Scientist: The target is a NigD-like C-terminal beta sandwich domain-containing protein from Prevotellaceae: MPILPSTSCVRSRRLWLAGLLAATLAACTTDTYQSGDGRYSYLRADFGLVHTADSVRADWLLTDGGDSVRFASPVRVGWAAKADTFYRALVYYDSQARTVFSATPVVVAEPLPKKTAGSLPDDPLTIESLWVGGGFLNIGFALKTGRAEGLDARQQLGLVLDTVTVSADGHRYVTLLLTHAQNGVPQYYTTRGYMSMPVDKGLRACTVRLSANTYAGRKTYTVEL

The starting nanobody, numbered sequentially, is: QVQLQESGGGLVQPGGSLRLSCAASGSLDGLHFMGWYRQDPGKGRELVALITAEGLTGYAGSVKGRFTISRDNAKNTVYLEMSSLKPEDTAVYYCNALIRESEYFQSEFWGQGTQVTVSS

Folding the sequences together gives this model.
């Protein structure tokens, strides 16, 4: 999936339906659910902010597309400890019935300055998507994982601010490193996740270069903020 | 690791019925949902129906009222009962399981697919 060039920055990004040939297809689109029925589909999967009515119970979702979805009944989100606040999530739901099938947290990360990041682990991963939506730069990634009895190691990802440069015409370029430590976790099958970096006033109108070590070598991906 | 095996596809006349089965082996710990996707030649996969670990079901608008998903927990098997079949339902149907690997990581597992053909 190409990183959005500056000429196509008006588009929101797609939910991945997962699968070997994911719906990370192509092209700029505002449709957050691309398979099947299109806008007639009641089955949706949207990135957004879930609101917690109290600890571990979510009551509504603000999608990256700007829709407000009040859930038909409260949804248990055991990963959401604070009441009356928002959490970044990927939500599978029926948009007509407002029934939630799954709500999965999405990591929200501020990049660490390189000088404070310490070691920069460089185990490989796959970048599957990179897009701007919902006020975030969003990174979809895949890595190899596995379960074994007695395994207590965990893989670790990090986002590091490498450089900020300004060209002669005043345009800003920001290089980010996505770091990965396998930490001895087995590599039996693929797992996927997402990371969202807030796009604040300090990052507007710049070019981001995301550098990552992939299973096919180090690659750089570019997106306009 | 989860392995999924579909069965029950075939040729059926318009208006007919068919039952797909998907037997799962391996651990389903952390299951979000199991579901059925379908794929027309030259198109991406479309989510058709899902059933959560808790038994909550969801359907695409094009099949709602005609298809029913169910699960037999004792057999770790998910079924798709398809009725009032139309030529537009012709596709390869794939069983899928979405499993929470950790708080922030998910894994998907797929069957190999079973063909459904609706034609006279």

Colleague: All structures and binding outcomes here are computed predictions, not assay measurements.

Scientist: The first round pairs Y104T and E108G in the binder's CDR3. Y104 rests on target P105, V106 and V107, while E108 has no stable partner. Would ordering this give me a better binder?

Colleague: No, a far worse one is predicted. The pose shifts and T104 keeps only target V107. Lost aromatic packing may hurt, as may glycine's flexibility. The starting design remains the parent.

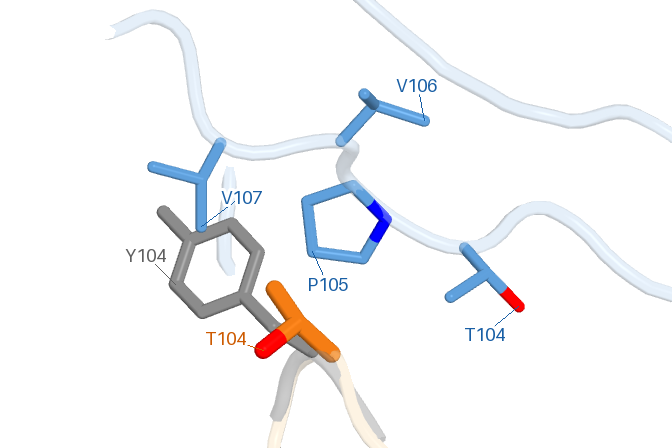
Y104T beside target P105, V106 and V107, with the old side chain gray, the new one orange and target residues blue. The close-ups each come from a single predicted structure, whose polar contacts are dashed; the discussion ignores those that don't recur across predictions.

Scientist: Binder L50 touches target F101, and binder L98 touches target Y92. In which direction do L50Y and L98Y together push binding?

Colleague: Sharply downward, in the prediction. No reliable pose emerges, so crowding by the larger rings is only a guess.

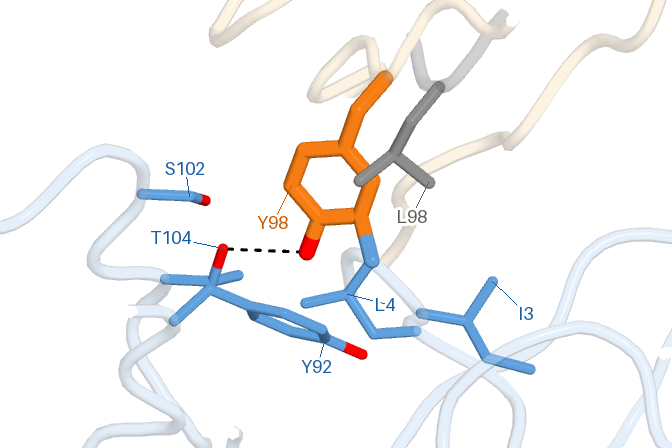
L98Y near target Y92, S102 and T104.

Scientist: Judge L50I with Y59A, which removes a ring grazing target Y42 and L43. Does binding drop?

Colleague: No, predicted binding holds steady, and the parent stays. I50 still meets target F101 and A59 brushes target L43, suggesting that isoleucine can stand in and the ring contributes little.

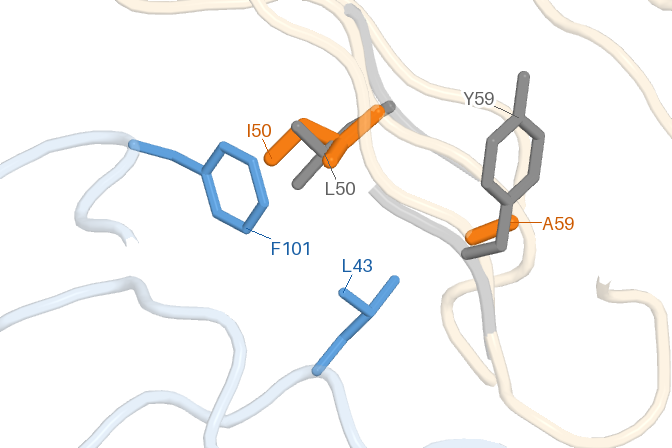
L50I and Y59A with target L43 and F101.

Scientist: Binder D29 skims target R147. Would D29T, plus E108K at that partnerless position, give me a better binder?

Colleague: No, it is expected to be much worse. The nanobody sits differently, and neither new residue makes a lasting contact. The shift toward positive charge might matter, but local contacts don't explain the loss.

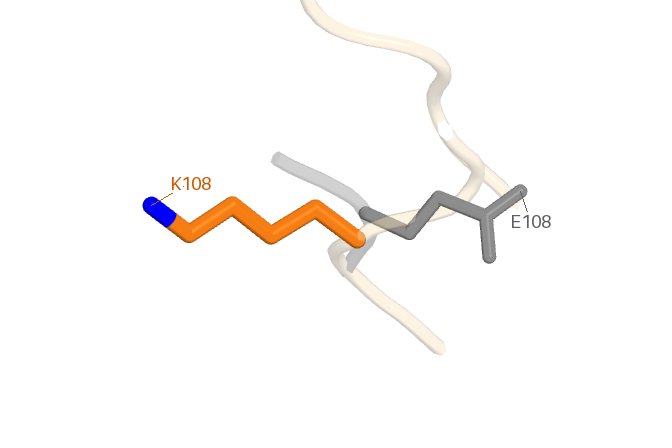
E108K, with the old binder overlaid on the new pose and no target residue near enough to draw.

Scientist: Binder G58 lightly touches target L43 and F101. Binder E101 lies against target T145 and Y189, hydrogen-bonding to the latter. Which way do G58Y and E101S push binding?

Colleague: Far downward, as modelled, with no dependable pose. Added bulk at 58 or lost glutamate contacts could be responsible.

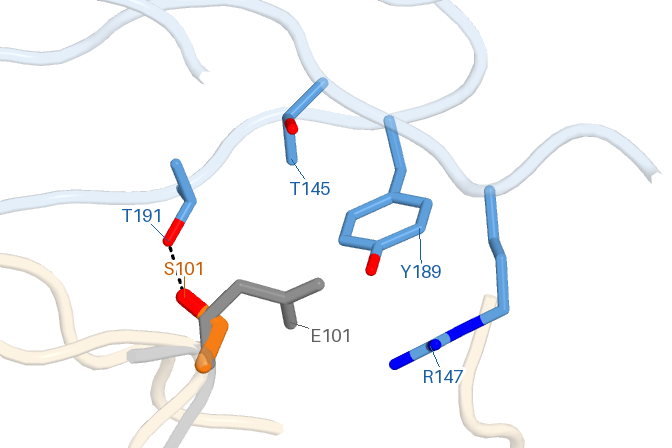
E101S near target T145, R147, Y189 and T191.

Scientist: Binder L56 contacts target T99 and F101, and binder F105 sits against target F141, L143, L157 and T191. With L56I and F105M, does binding drop?

Colleague: No, predicted binding climbs, and this becomes the parent. In a shifted pose, I56 keeps only target F101, while M105 trades target L157 for R192 and G193. Flexible methionine may follow this strand surface better than a rigid ring, though neither substitution is isolated.

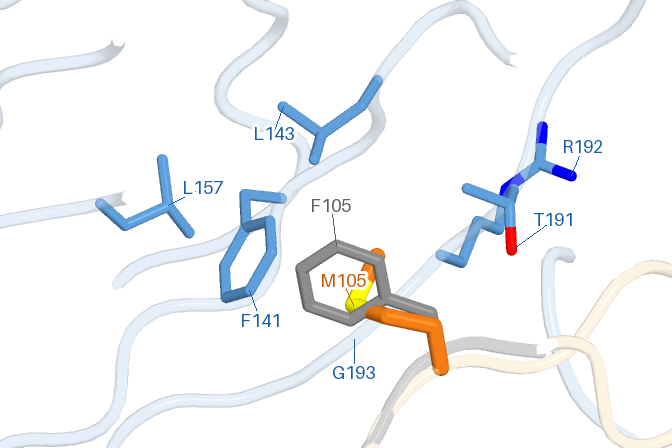
F105M among target F141, L143, L157, T191, R192 and G193.

Scientist: Would I56V, trimming that side chain on target F101, give me a better binder?

Colleague: No, an equivalent one by prediction, so I56 stays. Valine still reaches target F101 as the pose shifts, so the extra carbon seems dispensable.

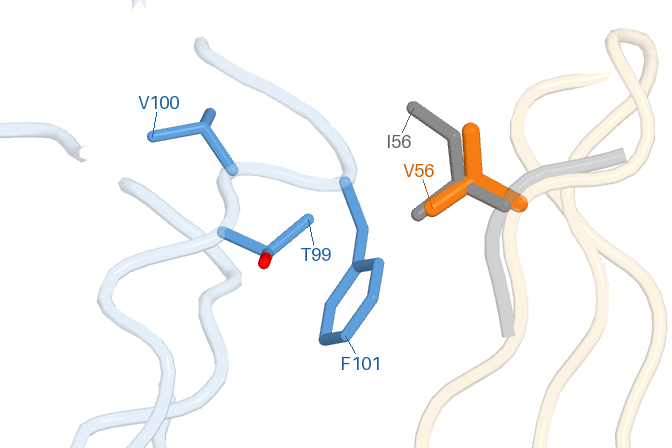
I56V beside target T99, V100 and F101.

Scientist: In CDR1, F33 leans on target L21 and Y92. Where does F33W push binding?

Colleague: Upward, as computed, and W33 joins the parent. It spans target Y33, Y92, F101 and S102. The pose adjusts, bringing framework Y37, E46 and L47 against target T32, S35 and Y33, respectively. The broader ring plausibly bridges the target's strands and a neighboring loop.

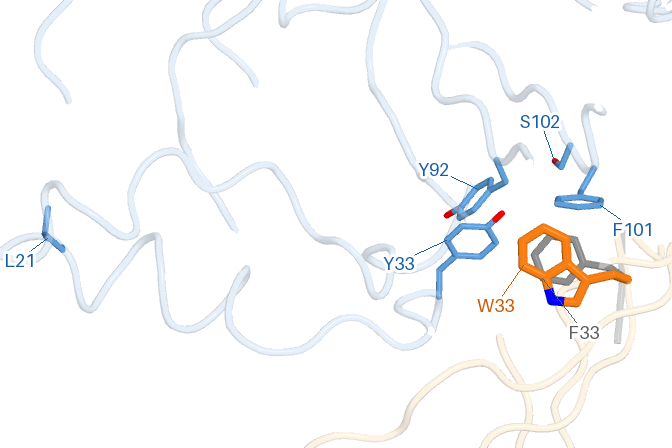
F33W with target L21, Y33, Y92, F101 and S102.

Scientist: Binder S27 grazes target R147, and binder E101 now contacts target T145, Y189 and T191. Judge S27M with E101Q: does binding drop?

Colleague: Yes, predicted binding drops steeply, although target R147 gains packing from binder M27 and a salt bridge from binder D29. Q101 keeps only target Y189, without the hydrogen bond. Glutamine may be a poor substitute for the carboxylate, though M27 could share the blame.

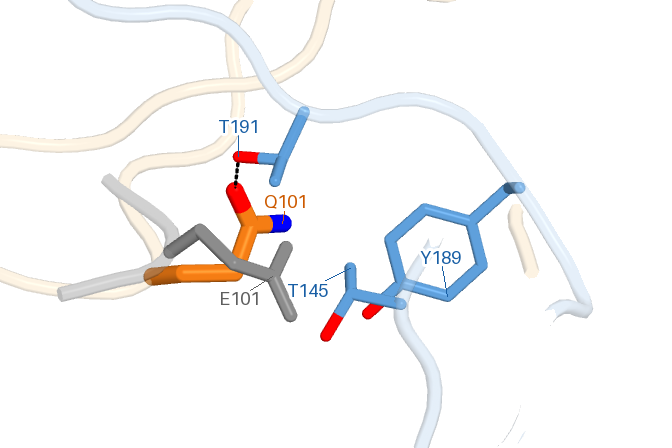
E101Q beside target T145, Y189 and T191.

Scientist: Binder H32 hydrogen-bonds to target S102. Binder Q106 bonds to target T104 and, through its backbone, to target T191 and R192. Would ordering H32L with Q106R give me a better binder?

Colleague: Yes, a better one is predicted, and both carry forward. R106 preserves those bonds, L32 only brushes target S102, and binder Y59 gains a backbone hydrogen bond to target Y42. That bond may help, but the contacts don't single out either substitution.

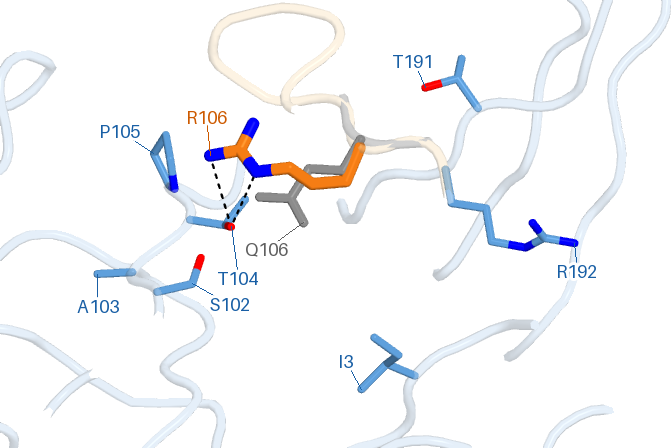
Q106R near target T104, T191 and R192.

Scientist: Binder E103 rests on target W79, and binder R106 on target T104. In which direction do E103M and R106D push binding?

Colleague: Downward, in the prediction. M103 adds target P105, but D106 loses target T104 while keeping its backbone bonds. Aspartate may be too short to reach where glutamine and arginine do.

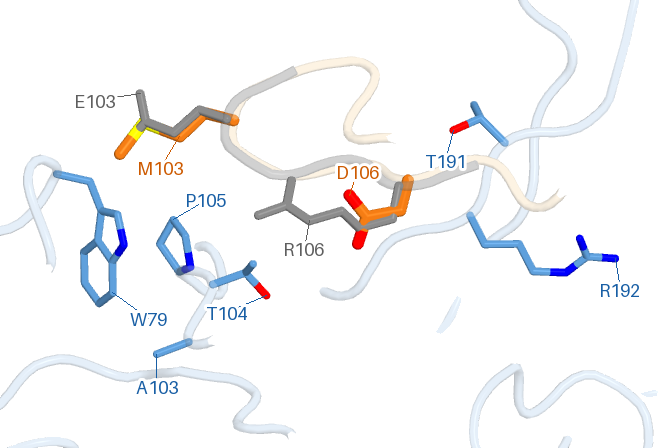
R106D and E103M with target W79, T104, P105, T191 and R192.

Scientist: Binder E101 now also forms a salt bridge with target R147. Binder S107 touches target Y189 and hydrogen-bonds to target T191. Does binding drop with E101A and S107D?

Colleague: Yes, modelled binding falls a long way. The pose shifts, and D107 hydrogen-bonds to both target residues, but A101 scarcely reaches target T191. The added bond probably cannot repay losing the glutamate's network.

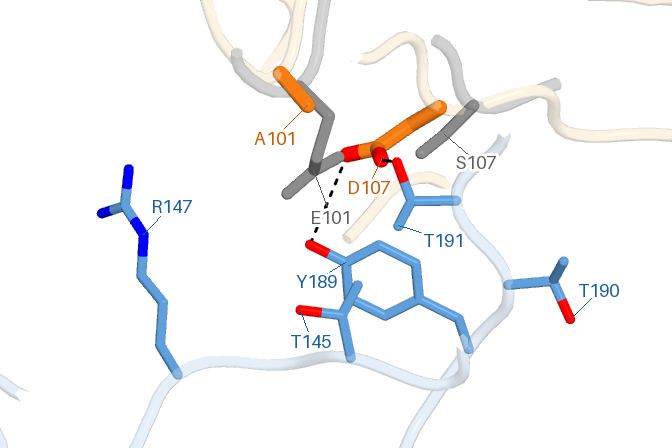
S107D and E101A near target T145, R147, Y189 and T191.

Scientist: Binder E108 now just grazes target T32. Would E108F alone give me a better binder?

Colleague: No, a far worse one is expected. F108 meets target D31, while binder W33 loses target Y33, F101 and S102. The damage may therefore be indirect, through how the nanobody sits.

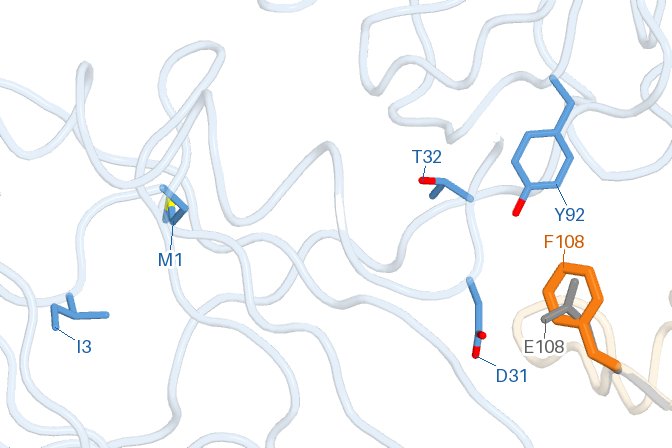
E108F near target D31, T32 and Y92.

Scientist: In CDR2, T57 makes glancing contact with target F101. Which way does T57V push binding?

Colleague: Nowhere; predicted binding stays put, as does the parent. Valine's contact is equally faint, suggesting the hydroxyl matters little.

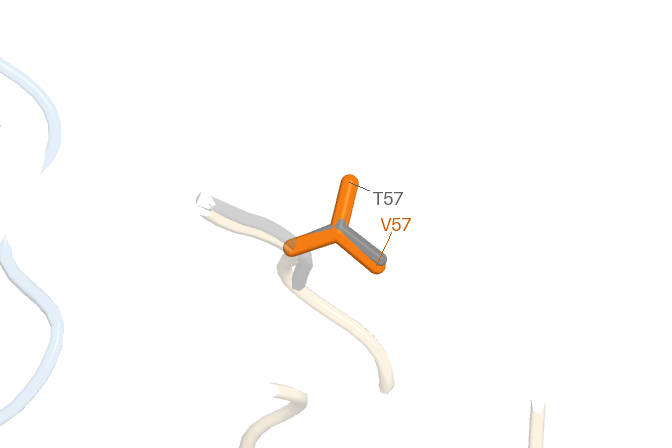
T57V, with no target residue close enough to show.

Scientist: Which design comes out best overall?

Colleague: The one carrying H32L, F33W, L56I, F105M and Q106R, predicted to bind far better than the start, with a confidently modelled interface: QVQLQESGGGLVQPGGSLRLSCAASGSLDGLLWMGWYRQDPGKGRELVALITAEGITGYAGSVKGRFTISRDNAKNTVYLEMSSLKPEDTAVYYCNALIRESEYMRSEFWGQGTQVTVSS

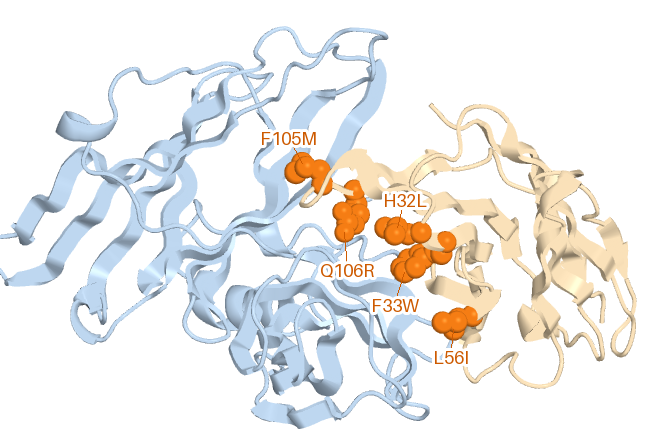
The final complex, with the target pale blue, the binder pale orange and the substituted side chains as orange spheres.

Scientist: So what does this target want from a binder?

Colleague: The predictions favor a broad aromatic at binder 33, against target Y33, Y92 and F101, and aliphatic side chains at binder 50 and 56, also on target F101.

In CDR3, they favor glutamate at 101 for target R147 and Y189, tyrosine at 104 along target P105 to V107, and methionine at 105 against target F141 and L143. Binder 106 suits a long polar side chain reaching target T104, with its backbone bonded to target T191 and R192. These CDR3 preferences are inferred from paired substitutions.

They disfavor placing tyrosines at both binder 50 and 98, and replacing binder E101 or E108. Every round that removes either glutamate fares far worse, even though E108 hardly meets the target, so sparse contact does not make a position safe to change.